User: What chemical problem does this site on an ArsR family transcriptional regulator pose for an 84-residue minibinder?

Advisor: It mixes small hydrophobic patches with arginines and lysines, spread over helices, strands and loops. A binder has to cover the greasy parts while leaving nearby charges with partners or water. All structures and changes in binding here are predictions, not measurements.

User: Here are the sequences.

Target: MIKASSKTLPKALPKAPLSNASSSSALSRSRARDVCQVQCFNQALVTQVSEAMPEEELLASAQVLFSALADRSRLKILLALSNERELCVCDVASLLNVKIAAASHHLRKLRDLKILKHRSDGKLAYYFLADERIVDVLSHALQQLSE

Starting binder: SFEEWVFGNPSLNAAQIYSYLLEWLSKLEKEGGLSEEQRDAAFDLHMDVMELYQEYLDEGGTDDERFRRDAQRAFEAFKARFNQ

Predicted structure:
Amino acid sequence: MIKASSKTLPKALPKAPLSNASSSSALSRSRARDVCQVQCFNQALVTQVSEAMPEEELLASAQVLFSALADRSRLKILLALSNERELCVCDVASLLNVKIAAASHHLRKLRDLKILKHRSDGKLAYYFLADERIVDVLSHALQQLSE
Amino acid sequence: SFEEWVFGNPSLNAAQIYSYLLEWLSKLEKEGGLSEEQRDAAFDLHMDVMELYQEYLDEGGTDDERFRRDAQRAFEAFKARFNQ
């Protein structure tokens, strides 16, 4: 599982006031008949959003996580490992109806992304979720899509 | 060394090589003290050897020498990762 520091993400970003705040489009053009132009952007909103933005490193981690989830085989693997299940590579290959090498490819990718952990018990080898909360994210999305 | 004995011993068949590799890996994991990268390398060797053995069985369970060569190659790749 990808482990991030326990940092609470902000709730939904606040909605901007609707108006153009005070403006200083820096380009003052003194032409004949100088006319003040419309504001180019809402600086108060931009500042507020920028200050609430998560750190770039956290956004990069989120990108990696969603890229790992953008594959139907990997979604099936994650759902199969929910509720503290552990599966070997052969179980996953059977579930996906693929060769062991293809299942192993997905499992190693998820392990390298810290989404899965593994353990051995004698001659038996198993994968399991590093953090069950990834299934909560997936289940929430599936519930919304089914509505 | 373990690898000279298991891969260099012509009297061992594929099933014996497989069994000894898994026992060796089990003991390596039990000792503890491995970094995450070393644990991943050891686990990947475990999976590689299991995939090779399944392939050996699927092909009739008769080509011990091919299994030995392929398992040895996997072991060399494991050593390169493990000793980084």

What happens on swapping the binder's Ser19 to Asp and Gln54 to Glu?

Advisor: Ser19, in helix 2, hydrogen-bonds to target Lys123, and Gln54, in helix 3, rests on target Ile100. The pair is predicted to stabilize the complex and becomes the running best. Asp19 only grazes Lys123, but Glu54 lies against target Lys99 and hydrogen-bonds to the backbone of Ile100 and Ala101. Binder Asp58 also gains a salt bridge to Lys99. Acids plausibly suit these basic surroundings, though the credit cannot be divided.

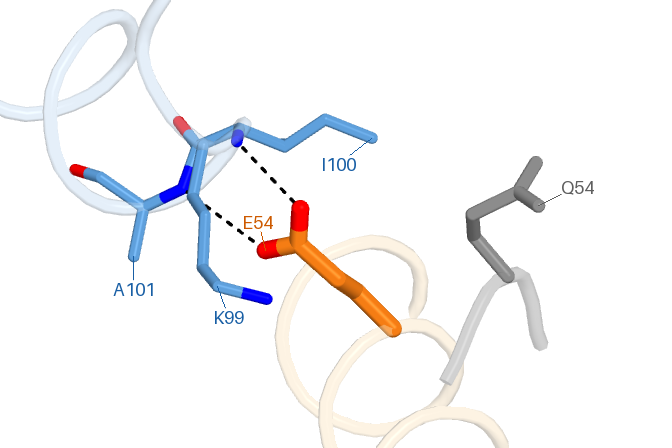
Gln54 to Glu beside Lys99, Ile100 and Ala101, with the old side chain gray, the new one orange and target residues blue. These views use one predicted model apiece and draw its polar contacts as dashes; the text goes by what most predictions agree on, which may be fewer bonds.

User: And Arg73 to Ala?

Advisor: Arg73, in helix 4, has no lasting target contact. Computed binding is essentially unchanged, so the running best stands. Alanine makes no contact either.

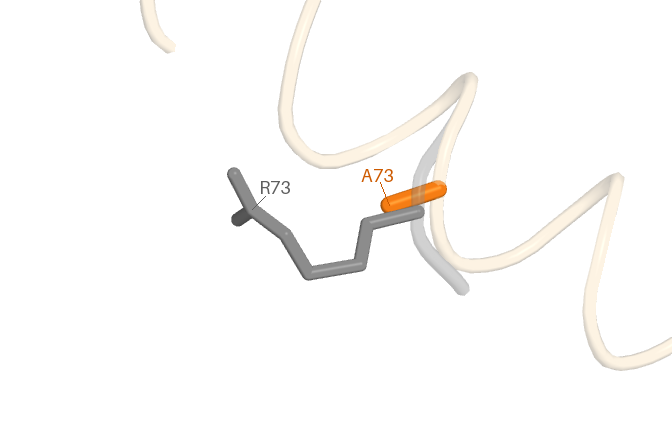
Arg73 to Ala, with no target residue near enough to draw.

User: What about Met47 to Leu?

Advisor: Met47, in helix 3, sits against target Val89. Predicted binding stays level, and the swap is not kept. Leucine adds contact with target Arg108, but either hydrophobic side chain seems to serve.

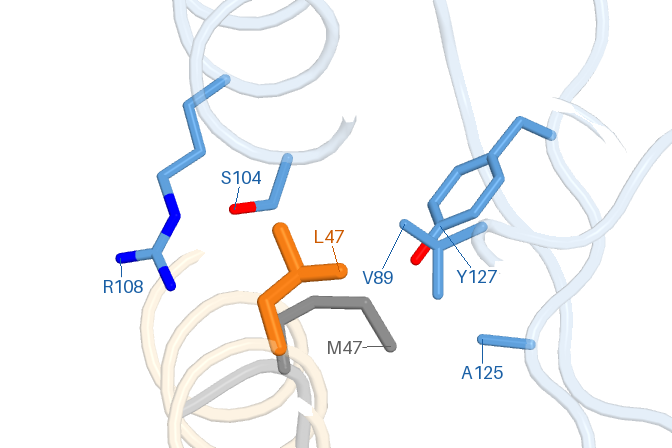
Met47 to Leu among target Val89, Ser104, Arg108, Ala125 and Tyr127.

User: Suppose Met47 to Leu comes with Glu23 to Ile, His46 to Met and Met50 to Gln?

Advisor: On the target, Glu23 brushes Lys123, His46 lies against Lys123 and Ala125, and both methionines touch Val89. Computed binding goes up, and all four swaps enter the running best. Met46 covers target Leu124 and Ala125, Leu47 meets Val89, Ser104 and Arg108, and Ile23 and Gln50 make only light contact. Binder Ser26 and Glu29 gain hydrogen bonds to target Ser120. Leu47 alone was neutral, so the gain probably involves the others, perhaps through a better fit along the strands.

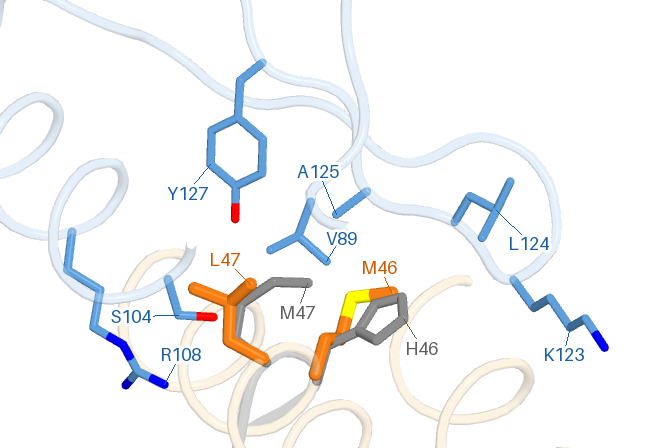
Met47 to Leu and His46 to Met near target Val89, Arg108, Leu124 and Ala125.

User: How about Arg39 to His, Asp40 to Gly, Leu47 to Ser and Glu51 to Asp?

Advisor: These helix 3 residues engage the target widely. Arg39 and Asp40 hydrogen-bond to His118, Asp40 pairs with Arg111, Leu47 covers Val89, and Glu51 touches Ile100, Ala101, Ser104 and Arg108. Predicted binding is far weaker, and the set is dropped. No reliable bound arrangement emerges. Losing a salt bridge and hydrophobic bulk could contribute, as could glycine loosening the helix, but no swap can be singled out.

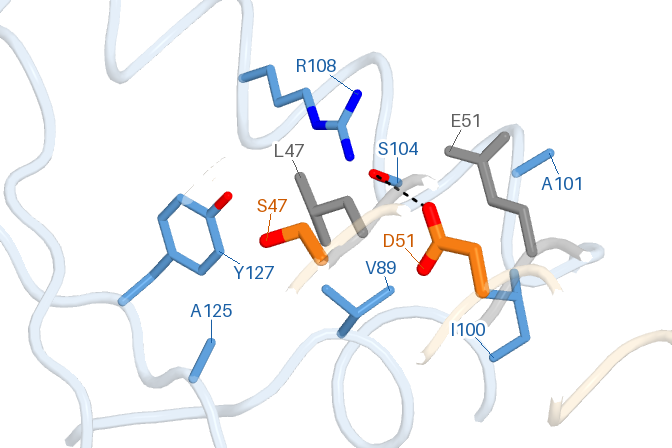
Glu51 to Asp and Leu47 to Ser near target Val89, Ile100, Ser104 and Arg108.

User: What does Asp48 to Asn do?

Advisor: Asp48 forms a salt bridge with target Arg108. The swap is expected to hurt greatly, so Asp48 stays. Asparagine has nearly the same shape and still hydrogen-bonds to Arg108, which suggests that the negative charge is what matters.

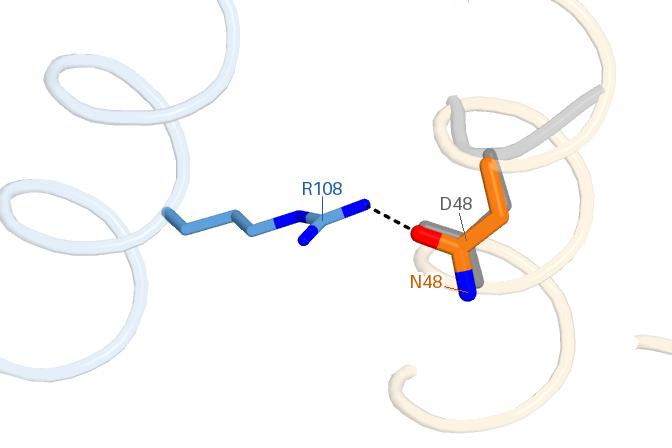
Asp48 to Asn beside target Arg108.

User: And Glu29 to Tyr with Gln50 to Met?

Advisor: Glu29 hydrogen-bonds to target Ser120, while Gln50 skims Val89, Cys90 and Ile100. Computed binding hardly moves, and neither swap is kept. Tyr29 spreads along target His118, Arg119 and Ser120, and Met50 remains loosely engaged. Binder Arg39 loses its hydrogen bond to the His118 backbone, so gains and losses may cancel.

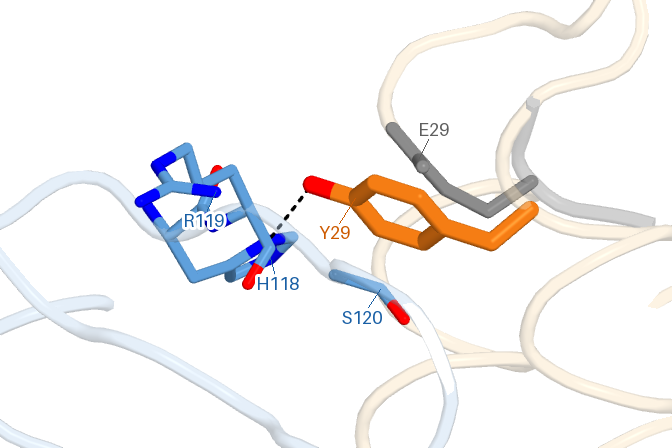
Glu29 to Tyr along target His118, Arg119 and Ser120.

User: What about Leu57 to Gln?

Advisor: Leu57, in helix 3, has no persistent target contact. Predicted binding is stronger, and Gln57 joins the running best. It makes no steady contact either, so the contacts leave the gain unexplained.

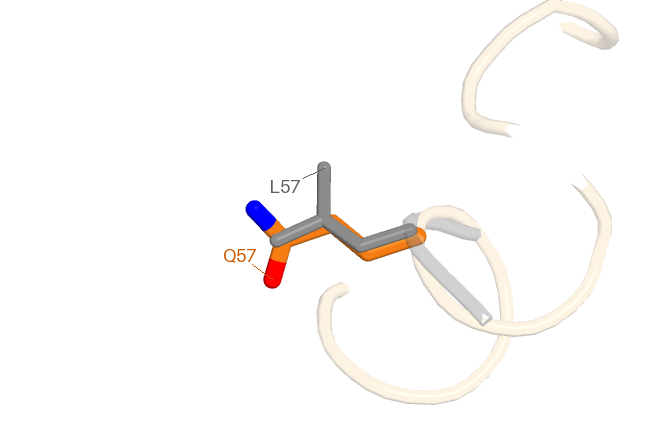
Leu57 to Gln, with no target residue near enough to draw.

User: And Glu54 to Ala?

Advisor: Glu54 lies against target Lys99 and Ile100, hydrogen-bonding to the latter's backbone. This swap is predicted to destabilize the complex severely and is discarded. Alanine keeps only the Ile100 contact, probably because it lacks both the reach and a group that can accept a hydrogen bond.

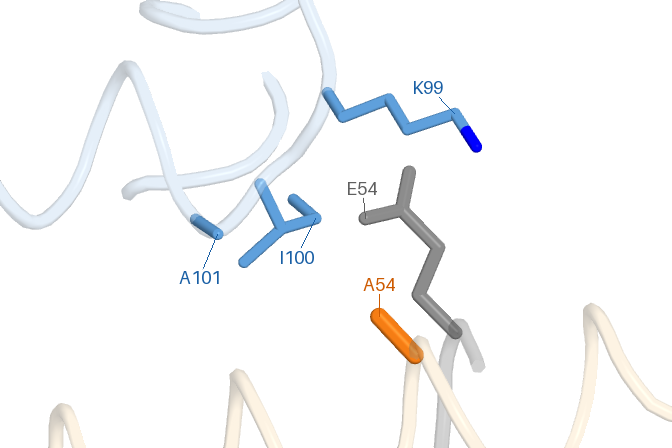
Glu54 to Ala beside target Lys99, Ile100 and Ala101.

User: How does Lys30 to Arg fare?

Advisor: Lys30, in helix 2, lightly touches target Ser120 and Asp121. Computed binding goes down sharply, so lysine stays. Arg30 grazes Asp121 and Gly122, while binder Ser26 loses its hydrogen bond to Ser120. The broader arginine tip may disturb the fit at this turn, although such light contacts hardly explain so large a loss.

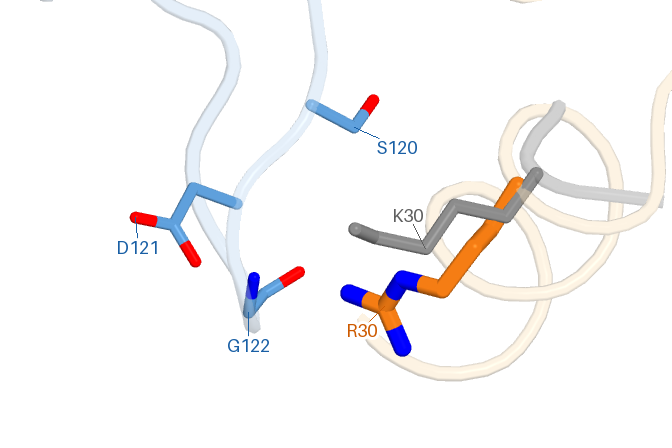
Lys30 to Arg near target Ser120, Asp121 and Gly122.

User: What about Glu51 to Ala?

Advisor: Glu51 touches target Ile100 and Ala101, hydrogen-bonds to Ser104 and forms a salt bridge with Arg108. The step is expected to help and gives a new running best. Ala51 gives up both polar bonds but still nestles against Ile100 and Ala101. Perhaps those bonds do not repay the cost of pulling a carboxylate out of water, while alanine fits easily and favors a helix.

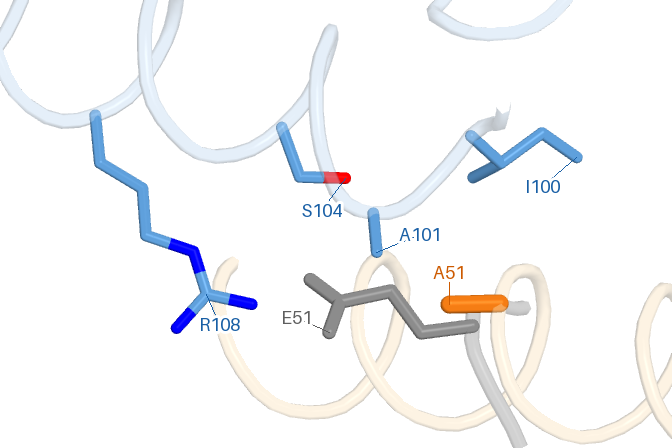
Glu51 to Ala near target Ile100, Ala101, Ser104 and Arg108.

User: Then Ala51 to Leu?

Advisor: Ala51 sits against target Ile100 and Ala101. Predicted binding is much weaker, so alanine is retained. No trustworthy bound structure emerges. The space may be too tight for branched leucine, whereas the slimmer glutamate could reach out toward polar partners.

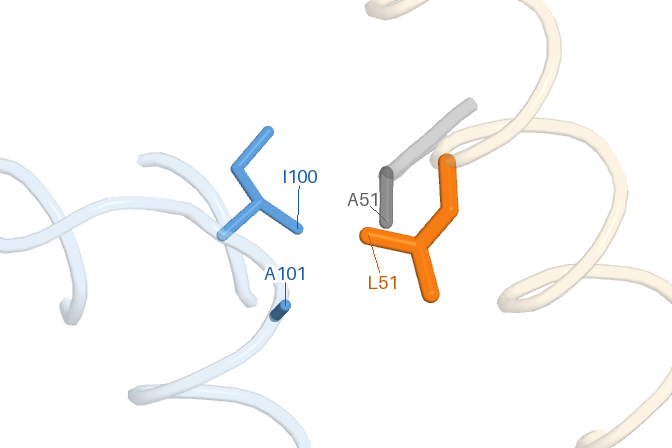
Ala51 to Leu beside target Ile100 and Ala101.

User: And Glu65 to Ala?

Advisor: Glu65, in helix 4, makes no regular target contact. Computed binding holds steady, as does the running best. Ala65 likewise finds no partner.

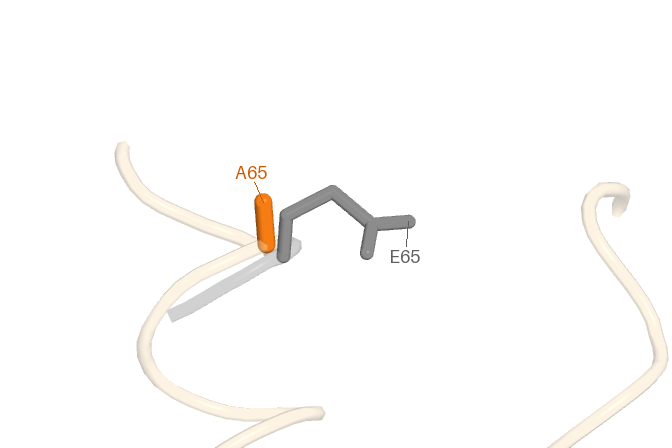
Glu65 to Ala, with no target residue near enough to draw.

User: What about Ser26 to Thr with Leu47 to Tyr?

Advisor: Ser26 hydrogen-bonds to target Ser120 and the Gly122 backbone, and Leu47 contacts Val89, Ser104, Arg108 and Tyr127. The pair is expected to hurt badly and is dropped. Thr26 loses the Ser120 bond, as do binder Glu29 and Lys30, while Tyr47 trades Ser104 and Arg108 for Ala125. Extra bulk at either position could be shifting the binder.

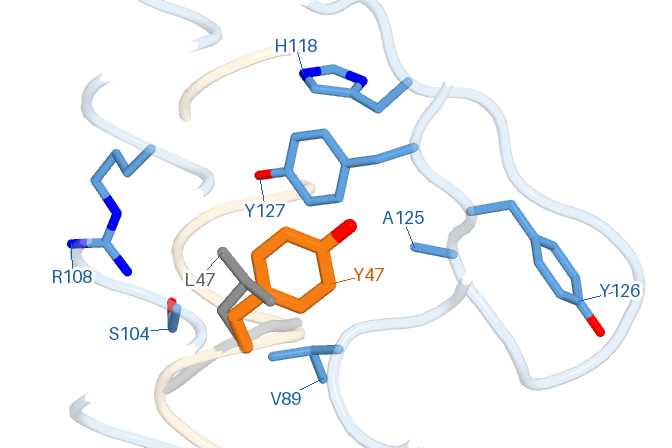
Leu47 to Tyr among target Val89, Ser104, Arg108, Ala125 and Tyr127.

User: And Ala15 to Glu with Ala80 to Arg?

Advisor: Neither alanine, in helices 2 and 4 respectively, holds a target contact. Predicted binding is about the same, and the running best is unchanged. Neither new charge finds a steady partner on the target, which may be why.

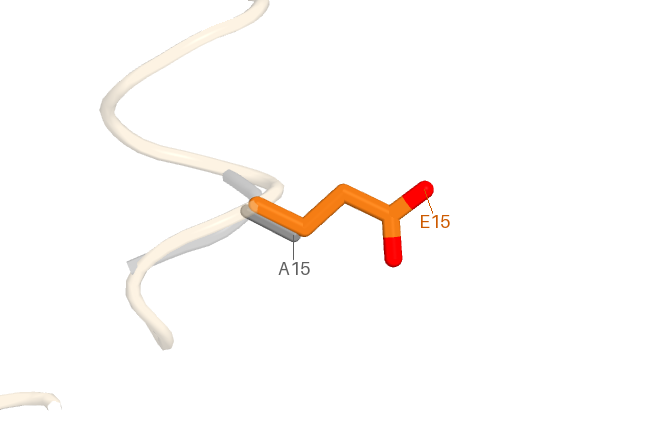
Ala15 to Glu, with no target residue near enough to draw.

User: How about Ile23 to Lys with Asp58 to Arg?

Advisor: Ile23 leans on target Lys123, and Asp58 pairs with target Lys99. Computed binding goes down steeply, and both swaps are discarded. Lys23 loses contact, and Arg58 puts a positive charge beside Lys99, although binder Glu55 takes over the salt bridge. Repulsion from the target's lysines is plausible, but neither swap is isolated.

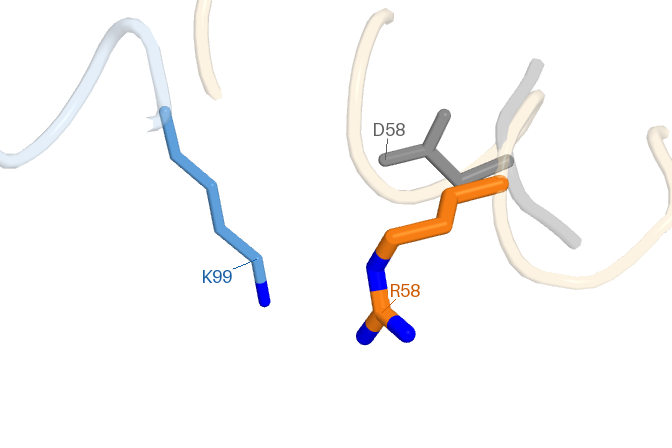
Asp58 to Arg beside target Lys99.

User: Which design comes out best, and what does this target want?

Advisor: The design from the Glu51 to Ala step leads, with far stronger predicted binding than the start and a confidently modelled interface. It carries Asp19, Ile23, Met46, Leu47, Gln50, Ala51, Glu54 and Gln57.

Final binder: SFEEWVFGNPSLNAAQIYDYLLIWLSKLEKEGGLSEEQRDAAFDLMLDVQALYEEYQDEGGTDDERFRRDAQRAFEAFKARFNQ

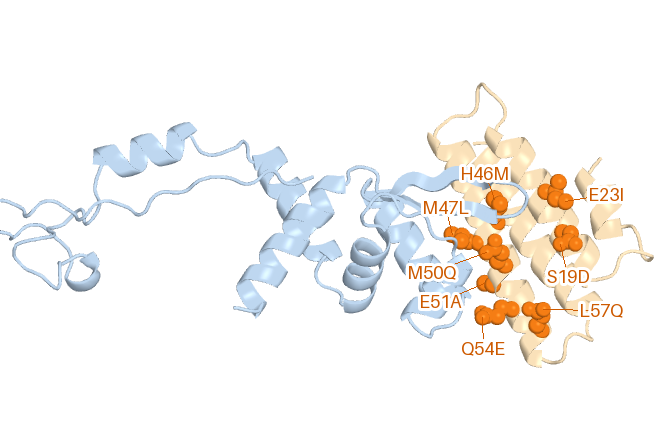
The final complex, with the target pale blue, the binder pale orange and side chains that differ from the start as orange spheres.

The predictions favor acids along binder helix 3 facing the target's basic residues, most clearly Asp48 at Arg108 and Glu54 by Lys99 and the Ile100 backbone. Asp40, Asp44 and Asp58 extend that pattern to Arg111, Arg108 and Lys99, though none is changed alone. Among them belong hydrophobic side chains: Phe43 and Met46 on the target's strands, leucine or methionine at 47 over Val89, and a small alanine at 51 against Ile100 and Ala101. In helix 2, the favored design holds target Ser120 with Ser26, Glu29 and Lys30.

The predictions argue against removing the acids at 48 or 54, leucine at 51 and arginine at 30. Less certainly, since those swaps come in groups, they disfavor serine or tyrosine at 47, threonine at 26 and positive charges facing the target's lysines.